# Side-chain edits at an antibody's interface with an AHH domain-containing protein

Our target was an AHH domain-containing protein from Pseudomonadota, possibly a single domain of it: LGWCSTNLGKNMGARKGDGMGNHHLIPEEILSNPQYANMFERLKLVGFNGDGASNGIFLPGSKGLTQKINLPGHWSNHGKYTDVIESKVSNLSKMFEAGKLSDTQLVLGIGKIQNFAREGLEANRFVVDAITGRLL

Our starting binder was an antibody Fv: VH: EVQLVQSGAEVKKPGSSVKVSCKASGGTFSSQYISWVRQAPGQGLEWMGGISLFFGTINYAQKFQGRVTITADESTSTAYMELSSLRSEDTAVYYCARLPVSLSKSGFSWGQGTLVTVSS VL: NFMLTQPHSVSESPGKTVTISCTRSSGSIDSTPVYWYQQRPGSAPTTVIYRNTNRPSGVPDRFSGSIDSSSNSASLTISGLKTEDEADYYCQSFDDSSASWVFGGGTKLTVL

The site joined two largely helical stretches of the target, around Glu41 to Phe48 and Phe96 to Ile110. It offered hydrophobic side chains such as Leu45, Val46 and Val107 alongside the charged Arg42, Lys44 and Asp103.

H: and L: mark the binder's heavy and light chains, target residues have no prefix, and numbering runs sequentially along each chain. All the structures and binding effects here were computed, not measured.

## H:Tyr33Leu and H:Val101Leu

This mutant's predicted engagement with the target faded. H:Tyr33, in CDR-H1, had rested against Val46 and Gly47, and H:Val101, in CDR-H3, against Val46. With both leucines, the binder could not be placed reliably, and neither edit could be blamed alone. The starting design remained the template, our best so far.

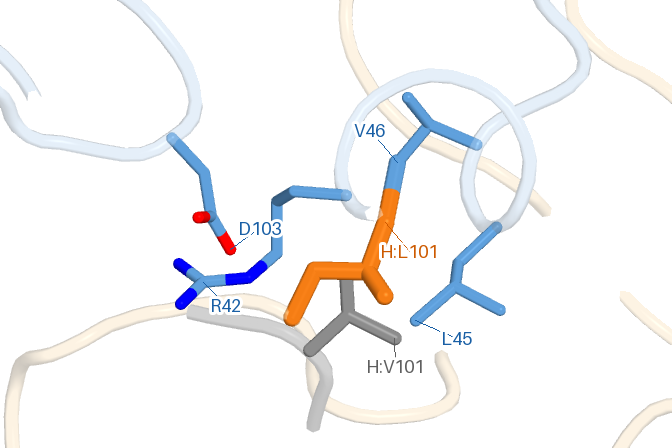
H:Val101Leu is shown near Val46 and Asp103, with the old side chain gray, the new one orange and target residues blue. Here and below, any dashes link polar atoms that lie close in one sampled model; the text counts only contacts that most of the models share.

## H:Thr57Ser

In silico, H:Thr57Ser raised affinity. At this CDR-H2 position, both residues touched Gly47 and hydrogen-bonded to its backbone. Serine kept the hydroxyl and shed a methyl group, but the unchanged contacts did not explain the gain. This mutant became the template.

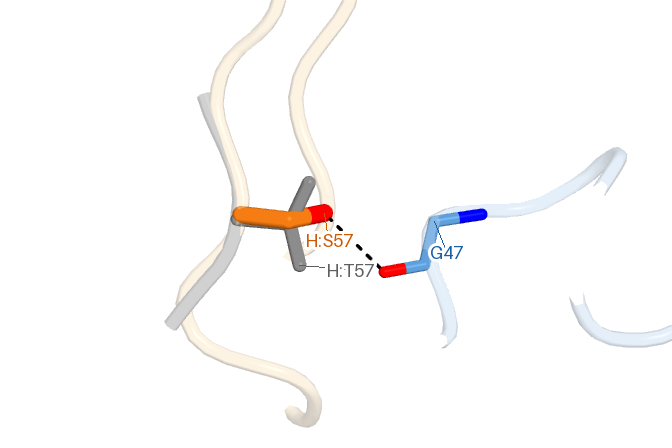
H:Thr57Ser is shown beside Gly47.

## L:Thr32Asn

The predicted effect of L:Thr32Asn on affinity was beneficial. The CDR-L1 threonine had made no lasting contact, whereas asparagine hydrogen-bonded to Lys44, probably because its amide reached farther. Elsewhere, L:Asp96 lost a potentially repulsive approach to Glu41, and H:Tyr33 lost touch with Gly47. The edit was carried forward.

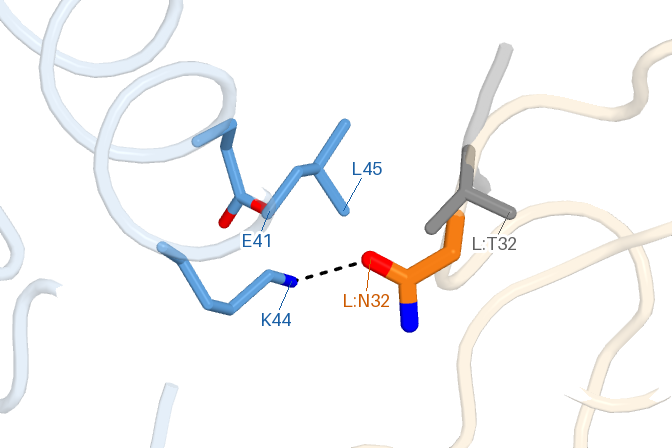
L:Thr32Asn is shown with Glu41, Lys44 and Leu45.

## H:Leu103Gly

This mutant's modelled engagement weakened. The CDR-H3 leucine had lain against Gly99, Leu101 and Ser102 in a target loop; glycine only grazed Leu101 and Asp103. H:Tyr33 regained Gly47, but H:Ser102 lost its backbone hydrogen bond to Arg42, so glycine's flexibility may have loosened CDR-H3. The template kept leucine.

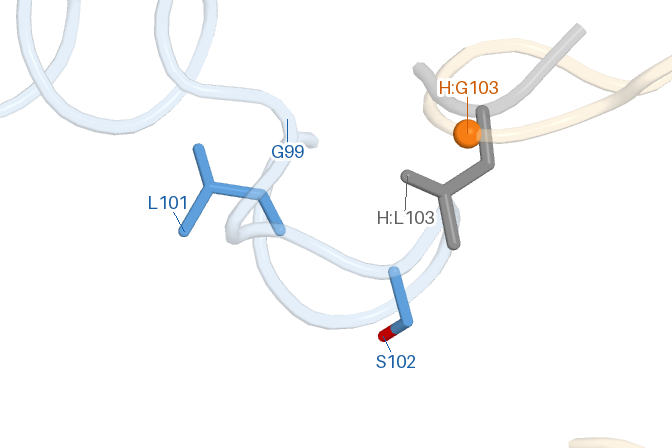
H:Leu103Gly is shown with Gly99, Leu101 and Ser102.

## H:Ser31Met and L:Ser31His

In silico, this pair lowered affinity sharply. H:Ser31 had touched and hydrogen-bonded to Thr104, while L:Ser31 had only brushed Glu41 and Lys44. No dependable binding geometry emerged for the mutant. Added bulk or the lost heavy-chain hydroxyl could have been responsible, but the edits were not separated. Neither was kept.

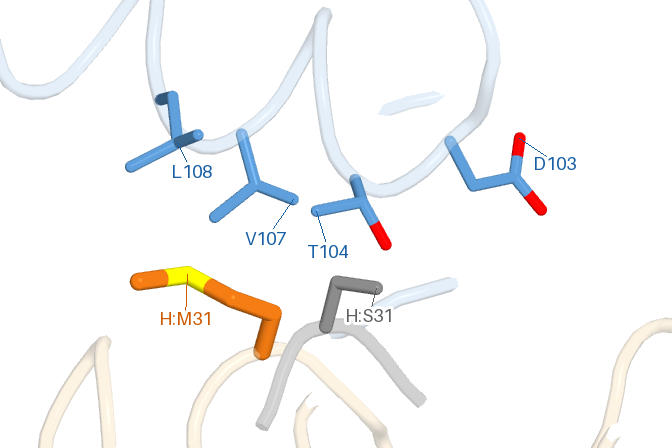
H:Ser31Met is shown with Asp103, Thr104, Val107 and Leu108.

## H:Phe54Thr and H:Ser102Thr

The computed effect of these edits on affinity was favorable. In CDR-H2, H:Thr54 kept phenylalanine's contacts with Val107 and Leu108 but gave up Gly111.

In CDR-H3, H:Thr102, like serine, met Phe96 and Leu106 and hydrogen-bonded with Leu101 and Asp103. It lost the backbone bond to Arg42, but added contact with Ser102 and further hydrogen bonding to Asp103. Its branched side chain may have steadied the hydroxyl.

Nearby, H:Tyr33 regained Gly47, and the H:Phe55 backbone bonded to Ser54. Neither edit could take sole credit, and both entered the template.

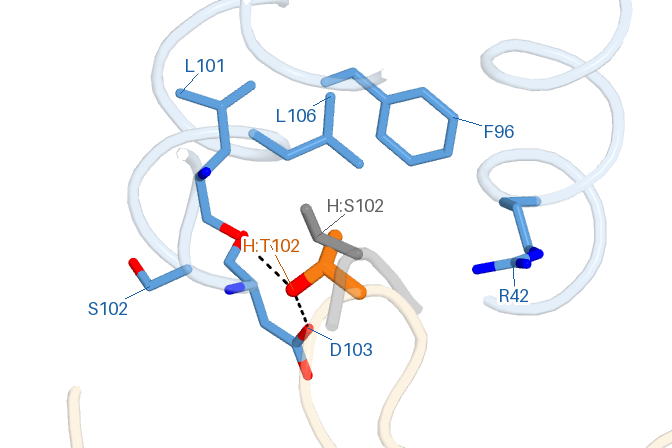
H:Ser102Thr is shown with Arg42, Phe96, Leu101, Ser102, Asp103 and Leu106.

## H:Tyr33Leu and H:Thr54Leu

This mutant's predicted engagement fell steeply. H:Tyr33 had covered Val46 and Gly47, and H:Thr54 had met Val107 and Leu108. Although leucine generally suits such hydrophobic neighbors, there was no trustworthy complex to show which edit did the damage. The template stood.

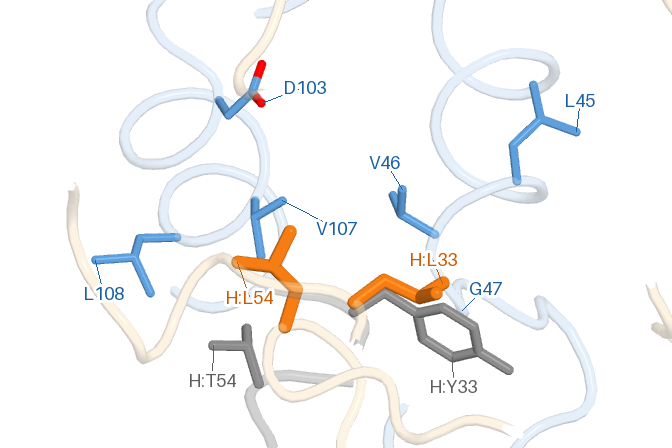
H:Thr54Leu and H:Tyr33Leu are overlaid on the template's pose near Val46, Gly47, Val107 and Leu108.

## H:Tyr33Gln

In silico, H:Tyr33Gln greatly lowered affinity. The binder no longer settled into a reliable position. A flexible, polar amide was presumably a poor substitute for a broad ring against Val46 and Gly47. Tyrosine stayed.

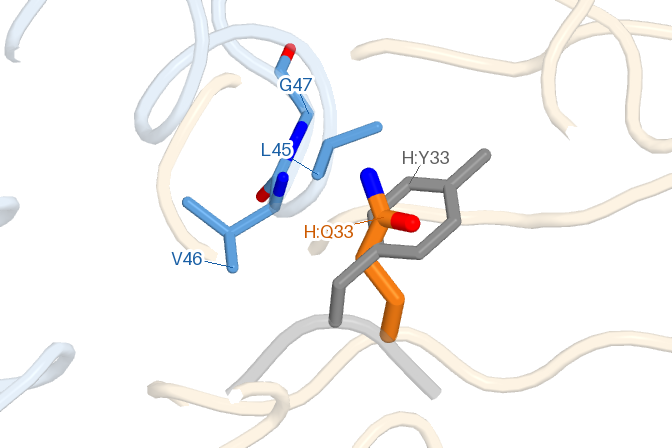
H:Tyr33Gln is shown with Leu45, Val46 and Gly47.

## H:Phe55Leu

The expected effect of H:Phe55Leu on affinity was severely detrimental. This CDR-H2 ring had nestled among Leu43, Val46, Gly47, Phe48, Val107 and Ile110, bridging both stretches of the site. The mutant could not be placed with confidence, suggesting that hydrophobicity without the ring's size and shape was insufficient. The edit was dropped.

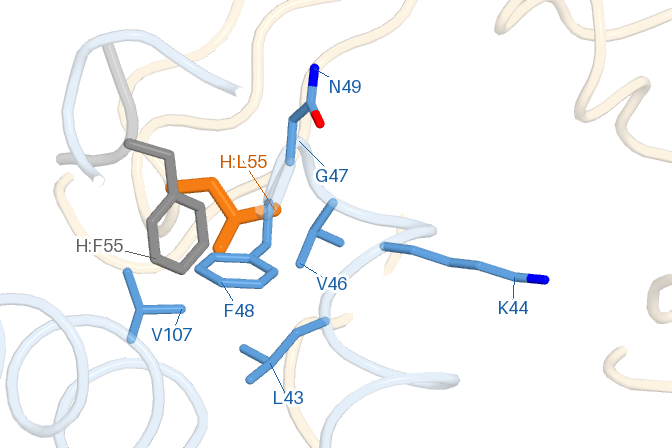
H:Phe55Leu is overlaid on the template's pose near Leu43, Val46, Phe48 and Val107.

## H:Leu103Ser

This mutant's predicted engagement remained about steady. Serine gave up leucine's contacts with Gly99, Leu101 and Ser102 and only skimmed Asp103. That packing therefore seemed dispensable, and glycine's earlier penalty more plausibly reflected backbone freedom. With no clear gain, the template kept leucine.

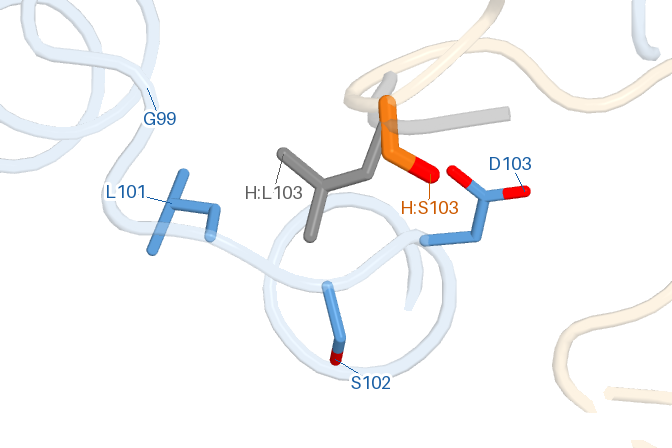
H:Leu103Ser is shown with Gly99, Leu101, Ser102 and Asp103.

## L:Asn32Tyr

In silico, L:Asn32Tyr cut affinity markedly. Tyrosine traded the hydrogen bond to Lys44 for one to Glu41, and both it and H:Val101 gained contact with Leu45. However, L:Asp96 now approached the like-charged Glu41, while H:Thr28, H:Thr54 and H:Leu99 lost Thr104, Leu108 and Leu45, respectively. The bulky ring may have shifted the whole binder. Asparagine stayed.

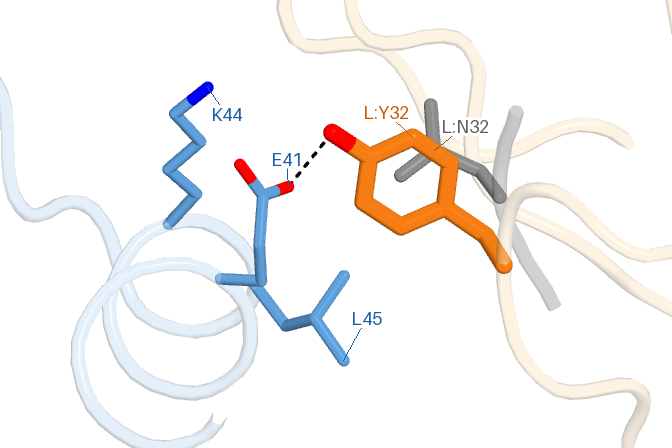
L:Asn32Tyr is shown with Glu41, Lys44 and Leu45.

## H:Ser31Val

The modelled effect of H:Ser31Val on affinity was strongly detrimental. Valine kept serine's contacts with Thr104 and Val107 and added Leu108, but could not supply the hydrogen bond to Thr104. H:Thr28, H:Thr54 and H:Leu99 lost the same contacts as in the previous mutant. A small hydroxyl apparently suited this CDR-H1 position better than extra hydrophobic surface, and the template was unchanged.

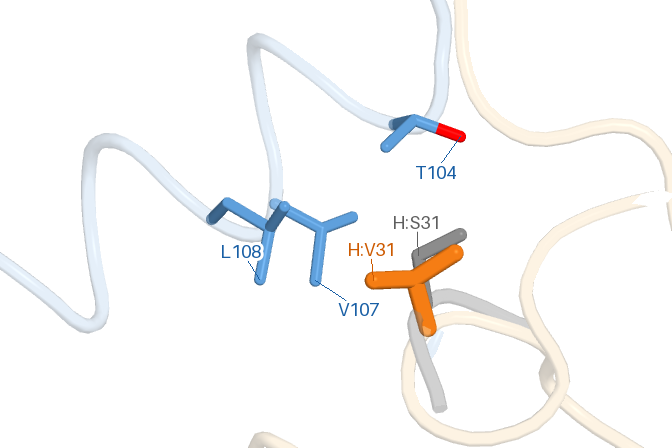
H:Ser31Val is shown with Thr104, Val107 and Leu108.

## H:Tyr33Leu

With this edit alone, predicted engagement faded. Leucine reached Val46 but not Gly47, and H:Thr28, H:Thr54 and H:Ser57 also lost packing. New CDR-H3 contacts with Arg42 and Phe96 evidently did not compensate. Leucine cost less than glutamine had, perhaps because it preserved part of the ring's hydrophobic role. The template kept tyrosine.

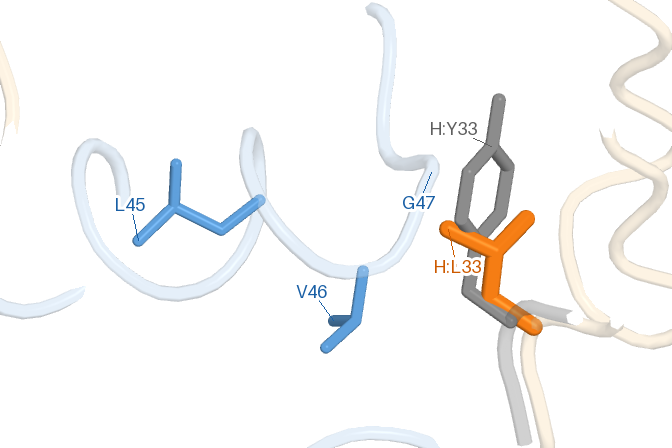
H:Tyr33Leu is shown with Leu45, Val46 and Gly47.

## H:Phe55Arg

In silico, H:Phe55Arg lowered affinity drastically. No credible bound arrangement was found. Arginine would have brought a charge into the hydrophobic cluster around Leu43, Phe48 and Ile110, probably at a high cost in shedding water. The edit was discarded.

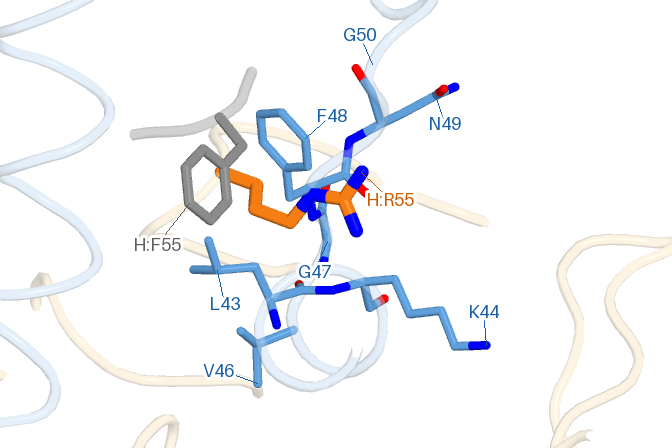
H:Phe55Arg is overlaid on the template's pose near Leu43, Val46, Gly47 and Phe48.

## H:Phe54Thr, H:Thr57Ser, H:Ser102Thr and L:Thr32Asn together

The best design in the series carried these four edits. It ranked far above the start in predicted binding, with a confidently modelled interface.

Its sequence was: VH: EVQLVQSGAEVKKPGSSVKVSCKASGGTFSSQYISWVRQAPGQGLEWMGGISLTFGSINYAQKFQGRVTITADESTSTAYMELSSLRSEDTAVYYCARLPVTLSKSGFSWGQGTLVTVSS VL: NFMLTQPHSVSESPGKTVTISCTRSSGSIDSNPVYWYQQRPGSAPTTVIYRNTNRPSGVPDRFSGSIDSSSNSASLTISGLKTEDEADYYCQSFDDSSASWVFGGGTKLTVL

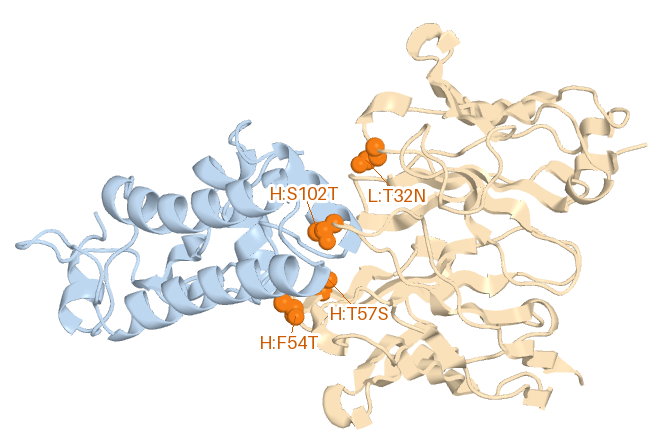
The final complex is shown with the target pale blue, the binder pale orange and side chains that differ from the start as orange spheres.

So what did this target want? The predictions favored aromatic rings on its hydrophobic surface: H:Phe55 between the helical stretches and H:Tyr33 over Val46 and Gly47. Around them, they favored compact hydrogen-bonding residues: H:Ser31 for Thr104, H:Ser57 for the Gly47 backbone and L:Asn32 for Lys44. H:Thr102 by Asp103 and H:Thr54 by Val107 were supported only as a pair, while H:103 accepted either leucine or serine.

The predictions argued against replacing either ring with leucine or a flexible polar side chain, putting glycine at H:103, or trading the polar contacts of H:Ser31 and L:Asn32 for bulkier packing.